Engineer: A tryptophan sits on a strand of our target, a TIR domain-containing protein from the Terrabacteria group, with a tyrosine, loop isoleucines and acidic helix residues nearby. The binder is an 89-residue minibinder.

Target sequence: MGTSVTVVLIGKETLDREYVKYEIQESYKRGNAILAVNIGKIKDFNQMTTTSQSVIKIIGQKPDGEYLWFDEIIDGQYDYISDDGYNNLGTWIDSAAYKKGK

Starting binder: MKIKIKLKEPFTEKIGDLTLVIEKIGKNKVKVILYDENGKELSAHVDYEDLEDAEKKISPAVKHLIKKIKKSSKVKVPKDYDDLEIKIQ

Modelled complex:
């Protein structure tokens, strides 16, 4: 399938960043599949984790004035640790591309 | 329905079977949370430029959450929730 997939890695404040919101909007306009992956449970050097921000977030505004909600445009949502992203990320990507191409 | 809030302190209010919580979580950022009577929780983060922008975004966020929680729960909400308006004092 020729569908591109944008993977958004969700940390504590990822969806607050304007450049992230812009890239998500551009991916949406292009018709890319959009996959949300929570990464807050991944341990750093000090064995410390953080949180993953809620995907229920205004990402932008549509031409009609209605808000564009991130949770309404994603084609899948997973947690990298709880859902075993090491083994399954490729499958998640393929699934999102398939759903978007239908 | 109209609900008046102050962002400088946490806000809690019942909306039918739901509990609405609004609290500041950073500079120009609030968390909007709905709880159903079984403890199921949905939340949205709303970032804003100023108080006018906050008012414009919080009302739709509450309505968005109500719509989502109604899809997964059998909850009673006031009929006029579509007309919900949050005003910041």
């Amino acid at each position: 399938m020729g569908t591109s997939v944008t993977v958004v890695l969700i940390g504590k404040e990822t969806l607050d960043r304007e450049y992230v919101k812009y890239e998500i909007q551009e991916s949406y306009k292009r018709g890319n599949a959009i996959l949300a992956v929570n990464i807050g449970k991944i341990k750093d050097f000090n064995q410390m984790t953080t949180t993953s921000q809620s995907v229920i977030k205004i990402i932008g505004q549509k031409p009609d004035g209605e808000y564009l909600w991130f949770d309404e445009i994603i084609d899948g949502q997973y947690d990298y640790i709880s859902d075993d992203g090491y083994n399954n990320l490729g499958t998640w990507i393929d699934s999102a591309a398939y759903k978007k191409g239908k | 329905m109209k609900i008046k809030i102050k962002l400088k302190e946490p806000f809690t209010e019942k909306i039918g079977d739901l509990t609405l919580v609004i609290e500041k979580i950073g500079k120009n950022k609030v968390k909007v949370i709905l709880y159903d009577e079984n403890g199921k929780e949905l939340s949205a983060h709303v970032d804003y430029e100023d108080l006018e922008d906050a008012e414009k975004k919080i009302s739709p966020a509450v309505k968005h959450l109500i719509k989502k929680i109604k899809k997964s729960s059998k909850v009673k909400v006031p009929k006029d929730y579509d007309d919900l308006e949050i005003k910041i004092q």

How is each change judged?

Analyst: Every structure and outcome is computed, not measured, and comes from comparing predicted interfaces. Each step changes the incumbent, the best binder so far. The starting binder meets the target mainly through its fifth strand and first helix.

Engineer: Is S43->A with K68->E a gain or a loss for binding?

Analyst: A predicted loss. Binder strand position 43 keeps its backbone hydrogen bond to target S54. Helix residue K68, however, had packed on target I56 and formed a salt bridge with D71, whereas glutamate puts negative charge beside target D71 and E72. Repulsion is plausible, though neither change is isolated.

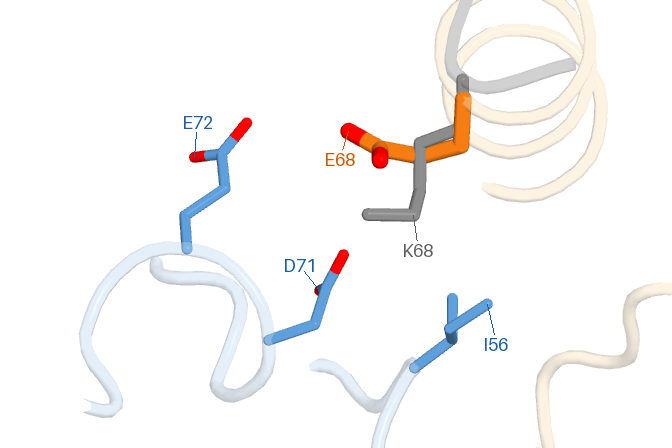
K68->E, with the old side chain gray, the new one orange, and target I56, D71 and E72 blue. These views use one predicted model apiece and draw its polar contacts as dashes; the description keeps to bonds found in a majority of the models.

Engineer: Rank L42->T against the incumbent: which binds more strongly?

Analyst: They look equivalent in the prediction, so the incumbent stays. The strand leucine rests on target I56, while the smaller threonine only grazes it, suggesting that this packing is dispensable.

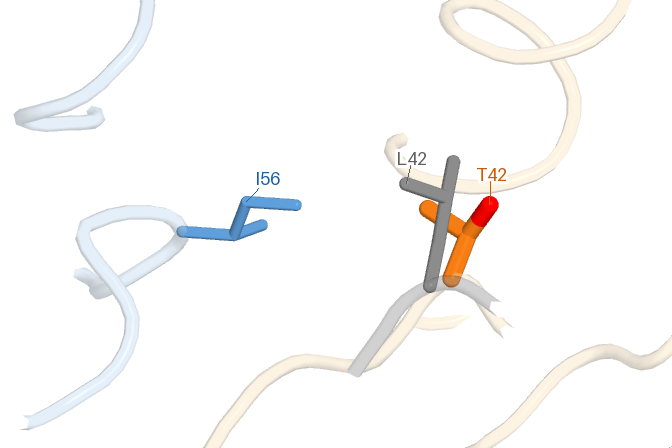
L42->T beside target I56.

Engineer: True or false: H45->D boosts affinity.

Analyst: True, predicted affinity rises, and D45 is carried forward. The strand histidine only brushed target Q53, I56 and K57. With aspartate, a backbone hydrogen bond forms to target K57, so the strand may sit better against that loop.

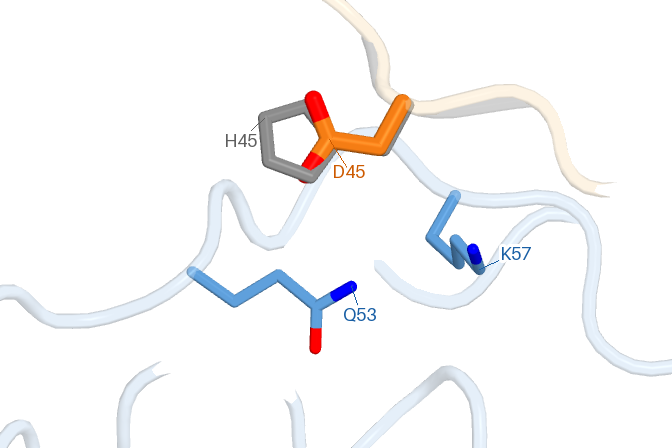
H45->D with target Q53 and K57.

Engineer: Classify binder K57->Q: affinity-enhancing, affinity-reducing or neutral?

Analyst: Affinity-reducing, as modelled. At this helix position both side chains lie against target I58 and Y67. A positive charge is removed, but the contacts do not explain the drop.

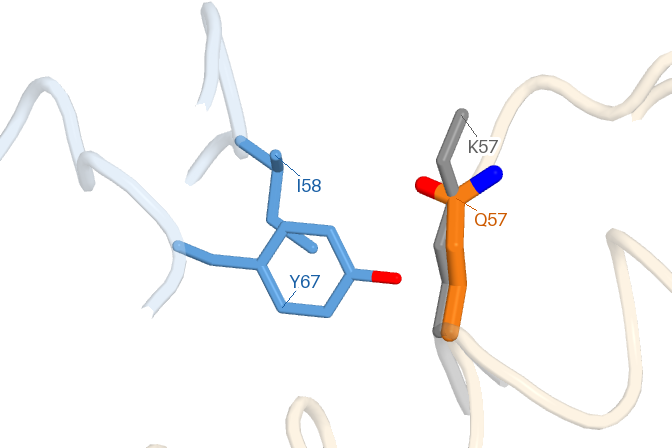
Binder K57->Q with target I58 and Y67.

Engineer: Is K68->F a gain or a loss?

Analyst: A large predicted loss. Phenylalanine gives up the packing on target I56 and the salt bridge to D71, which it scarcely reaches. Lysine seems suited here because it offers both a hydrocarbon stem and a charged tip.

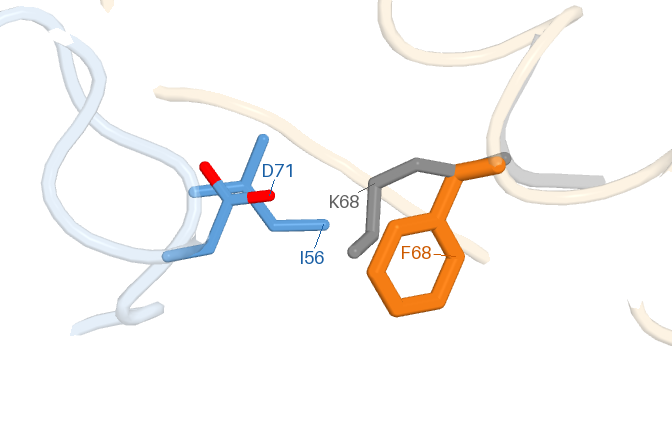
K68->F with target I56 and D71.

Engineer: Which binds more strongly, A44->L or the incumbent?

Analyst: The incumbent, by prediction. The strand alanine sits on target I56. Leucine also reaches target W69, but the backbone bond from binder S43 to target S54 disappears. The extra bulk may displace the strand.

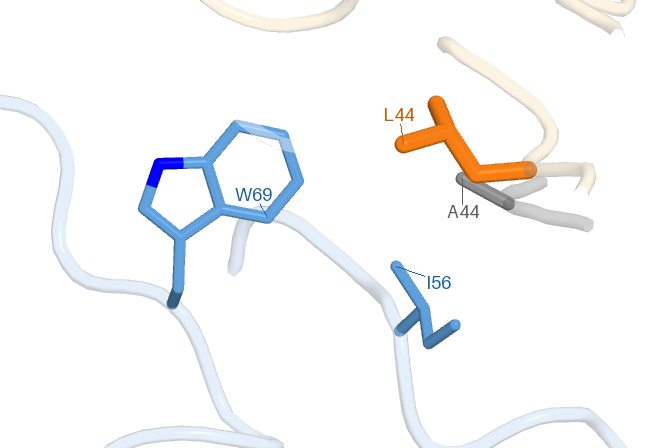
A44->L with target I56 and W69.

Engineer: True or false: D47->Y with K68->I raises affinity.

Analyst: False; computed affinity falls sharply. Binder strand residue D47 had salt bridges to target K21 and K57, while tyrosine finds no stable partner. Isoleucine keeps target I56 but cannot pair with D71. Binder S43 and D45 also lose their backbone bonds, and a new bridge from binder K67 to target E72 does not compensate.

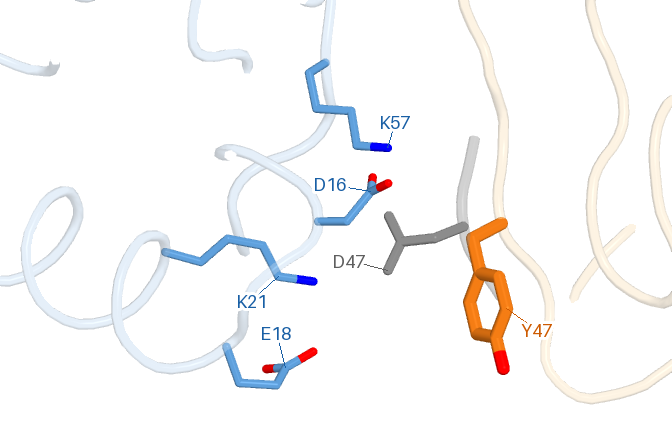
D47->Y with target D16, E18, K21 and K57.

Engineer: How would you classify H64->A with D83->N?

Analyst: Strongly affinity-reducing in the prediction. Binder H64, on the helix, had nestled against target W69, D71 and E72 and hydrogen-bonded to D71. The binder's loop residue D83 had no lasting contact, making histidine the likelier cause. The variant cannot be placed reliably, so its contacts are unknown.

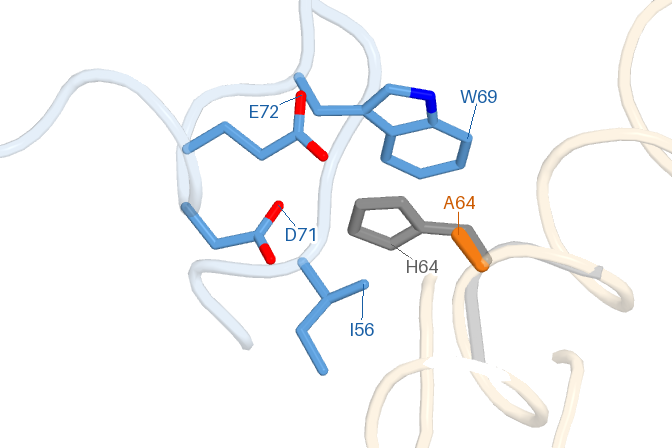
H64->A laid onto the earlier design's pose, with target I56, W69, D71 and E72.

Engineer: Gain or loss for K29->S with H64->W?

Analyst: A predicted loss. Binder K29, on the fourth strand, had a salt bridge to target D16; serine makes no consistent contact. Tryptophan retains histidine's partners, but binder K57 comes off target Y67, and binder A61 off target W69. Either change could be responsible.

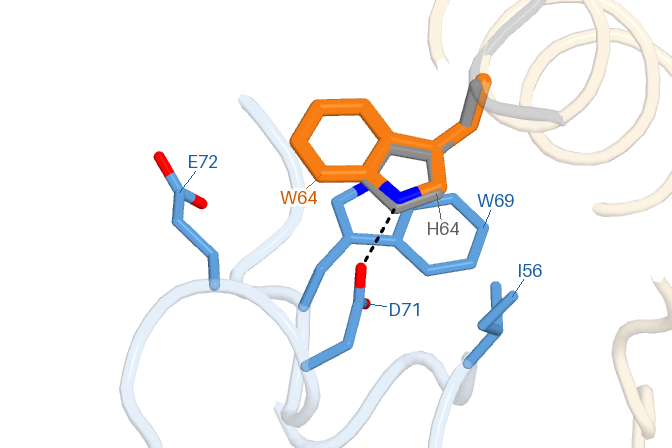
H64->W with target I56, W69, D71 and E72.

Engineer: Rank K29->Y with D45->Y against the incumbent.

Analyst: The incumbent is predicted to bind far more strongly. Binder Y29 hydrogen-bonds to target D16 and Q53, and binder Y45 leans on target Q53 and K57. These contacts apparently cannot replace the former salt bridge to D16 and backbone bond to target K57, though the changes cannot be judged separately.

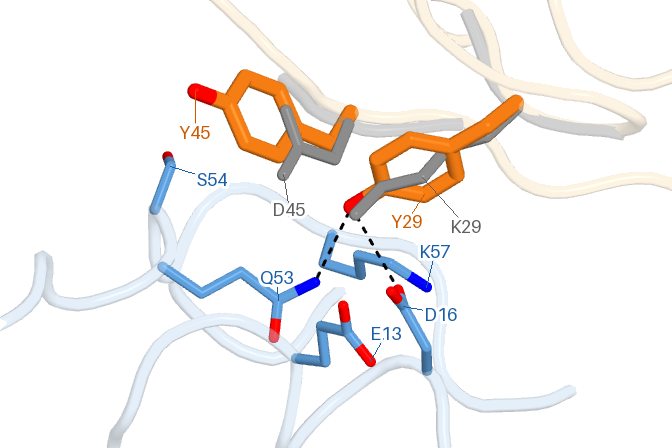
K29->Y and D45->Y with target E13, D16, Q53, S54 and K57.

Engineer: True or false: A61->L improves affinity.

Analyst: False; expected affinity stays level, and alanine remains. Either side chain on this helix position contacts target W69, so added bulk seems to buy nothing. Binder D45 meanwhile trades its backbone bond to target K57 for a salt bridge.

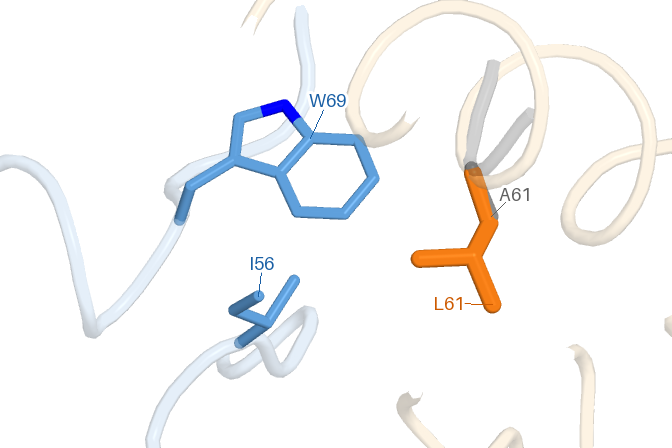
A61->L with target I56 and W69.

Engineer: Is H64->Q enhancing, reducing or neutral?

Analyst: Strongly reducing, as computed. The binder adopts a different pose, in which glutamine leaves target W69, D71 and E72, bonds to the backbone of target G65 and Y67, and lies against E66 and Y67. A ring may help hold the original position, since tryptophan keeps histidine's partners.

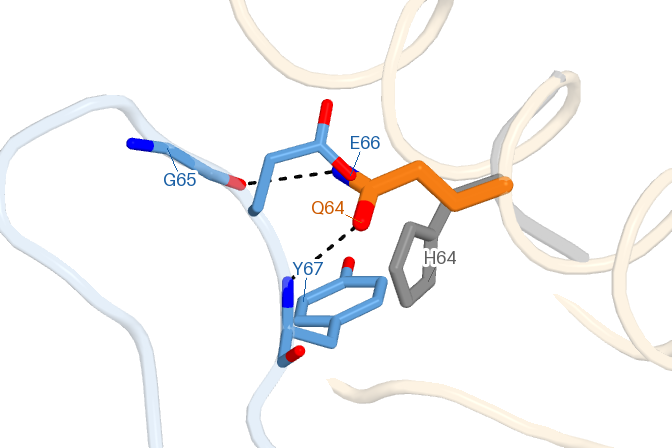
H64->Q, the old binder laid onto the new pose, with target G65, E66 and Y67.

Engineer: Does binder K57->Y bring a gain or a loss?

Analyst: A modelled loss. Tyrosine keeps target Y67 but loses I58. Binder D45 also loses its backbone bond, and binder A61 its contact with target W69, suggesting that the ring disturbs the wider fit.

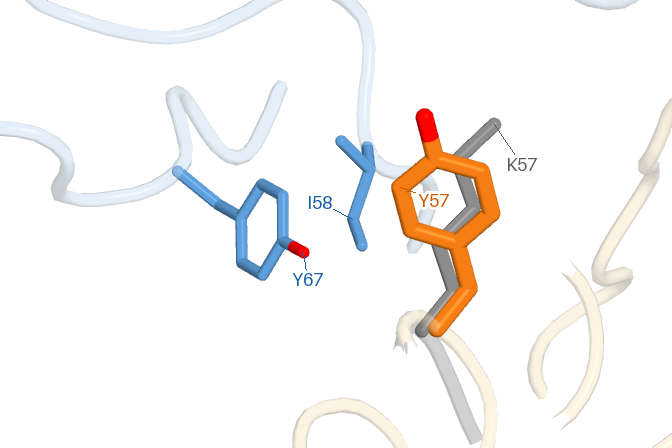
Binder K57->Y with target I58 and Y67.

Engineer: Which is stronger, K29->Q with P60->E or the incumbent?

Analyst: The variant is predicted stronger, so both changes join D45 in the incumbent. Glutamine replaces the salt bridge to target D16 with a hydrogen bond. Glutamate rests on target Y67 as proline did, and may suit the binder's helix better. Neither change can take the credit alone.

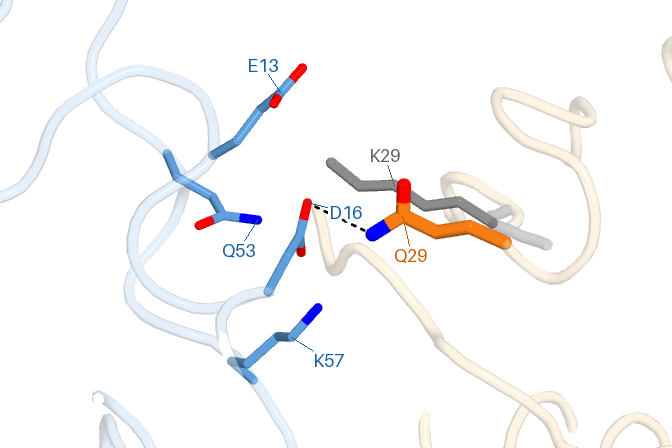
K29->Q with target E13, D16, Q53 and K57.

Engineer: True or false: A44->G with E60->R increases affinity.

Analyst: False; predicted affinity drops. Arginine keeps target Y67 and adds a salt bridge to E66, but glycine has only glancing contact with target I56, and binder D45 loses its backbone bond. A looser strand is one possible cause.

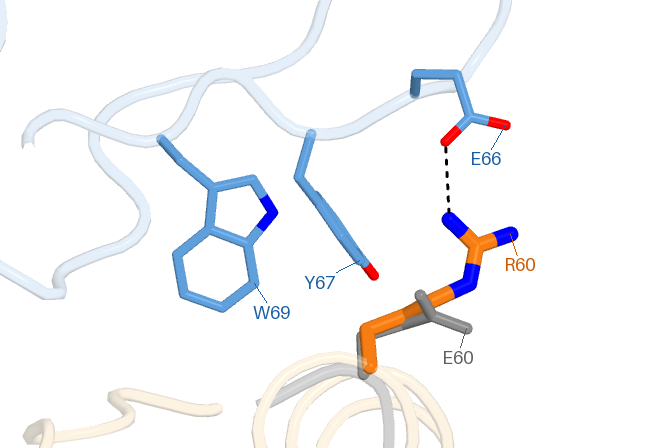
E60->R with target E66, Y67 and W69.

Engineer: Classify D45->P with E60->D.

Analyst: Affinity-reducing, by prediction. Binder D60 keeps target Y67 and gains a hydrogen bond to W69. Proline, however, loses the bonds that the incumbent's D45 makes to target Q53 and K57, and binder S43 detaches from target S54. Lacking a backbone amide hydrogen, proline probably suits this strand poorly, though it is not tested alone.

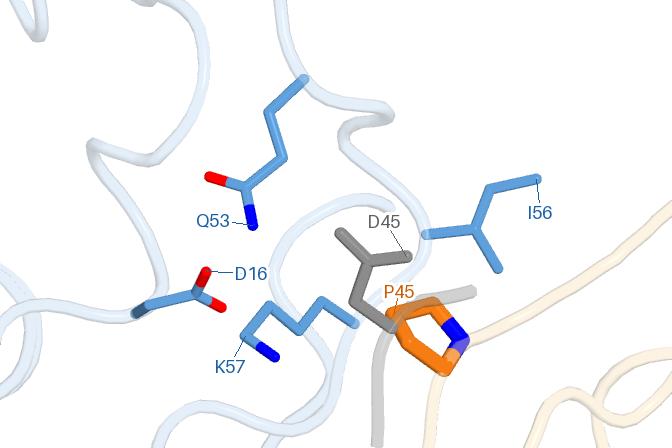
D45->P with target D16, Q53, I56 and K57.

Engineer: Is binder K57->D a gain or a loss?

Analyst: A computed loss. Aspartate preserves the packing on target I58 and Y67 and even hydrogen-bonds to Y67, so the contacts leave this unexplained.

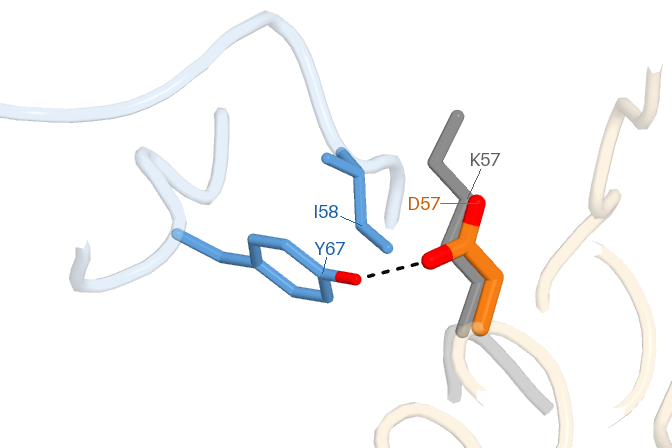
Binder K57->D with target I58 and Y67.

Engineer: Which design is best overall?

Analyst: The one carrying K29->Q, H45->D and P60->E. It is predicted to bind far better than the start, with a confidently modelled interface.

Its sequence: MKIKIKLKEPFTEKIGDLTLVIEKIGKNQVKVILYDENGKELSADVDYEDLEDAEKKISEAVKHLIKKIKKSSKVKVPKDYDDLEIKIQ

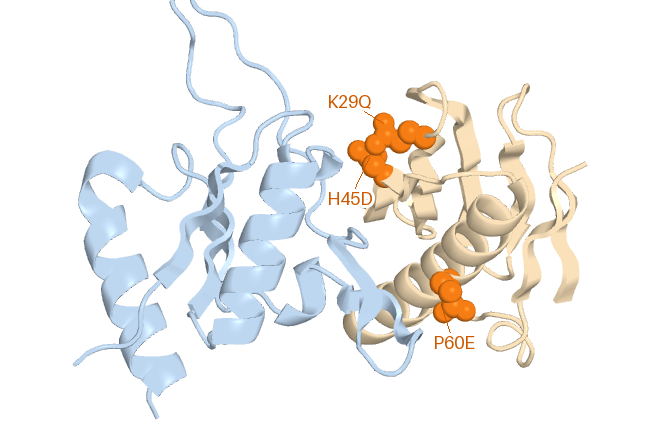
The final complex, target pale blue and binder pale orange, with side chains that differ from the start as orange spheres.

Engineer: What does this target want from a binder?

Analyst: On the binder's helix, the predictions most clearly favor H64 against target W69, D71 and E72, and K68 spanning target I56 and D71. They also prefer lysine at binder position 57, over target I58 and Y67, to every replacement tried.

Along the binder's strand, they favor a small A44 against target I56, and D45 with its backbone bond to target K57. Binder D47, paired with the target's lysines, is supported only by combined changes, as are the polar Q29 and acidic E60. Binder positions 42 and 61 tolerate the replacements tried.

The predictions argue against replacing binder H64 or K68 and against bulk at 44. Less certainly, they disfavor glycine, proline or tyrosine at the strand positions where those were tried. Extra contacts alone do not ensure better predicted binding.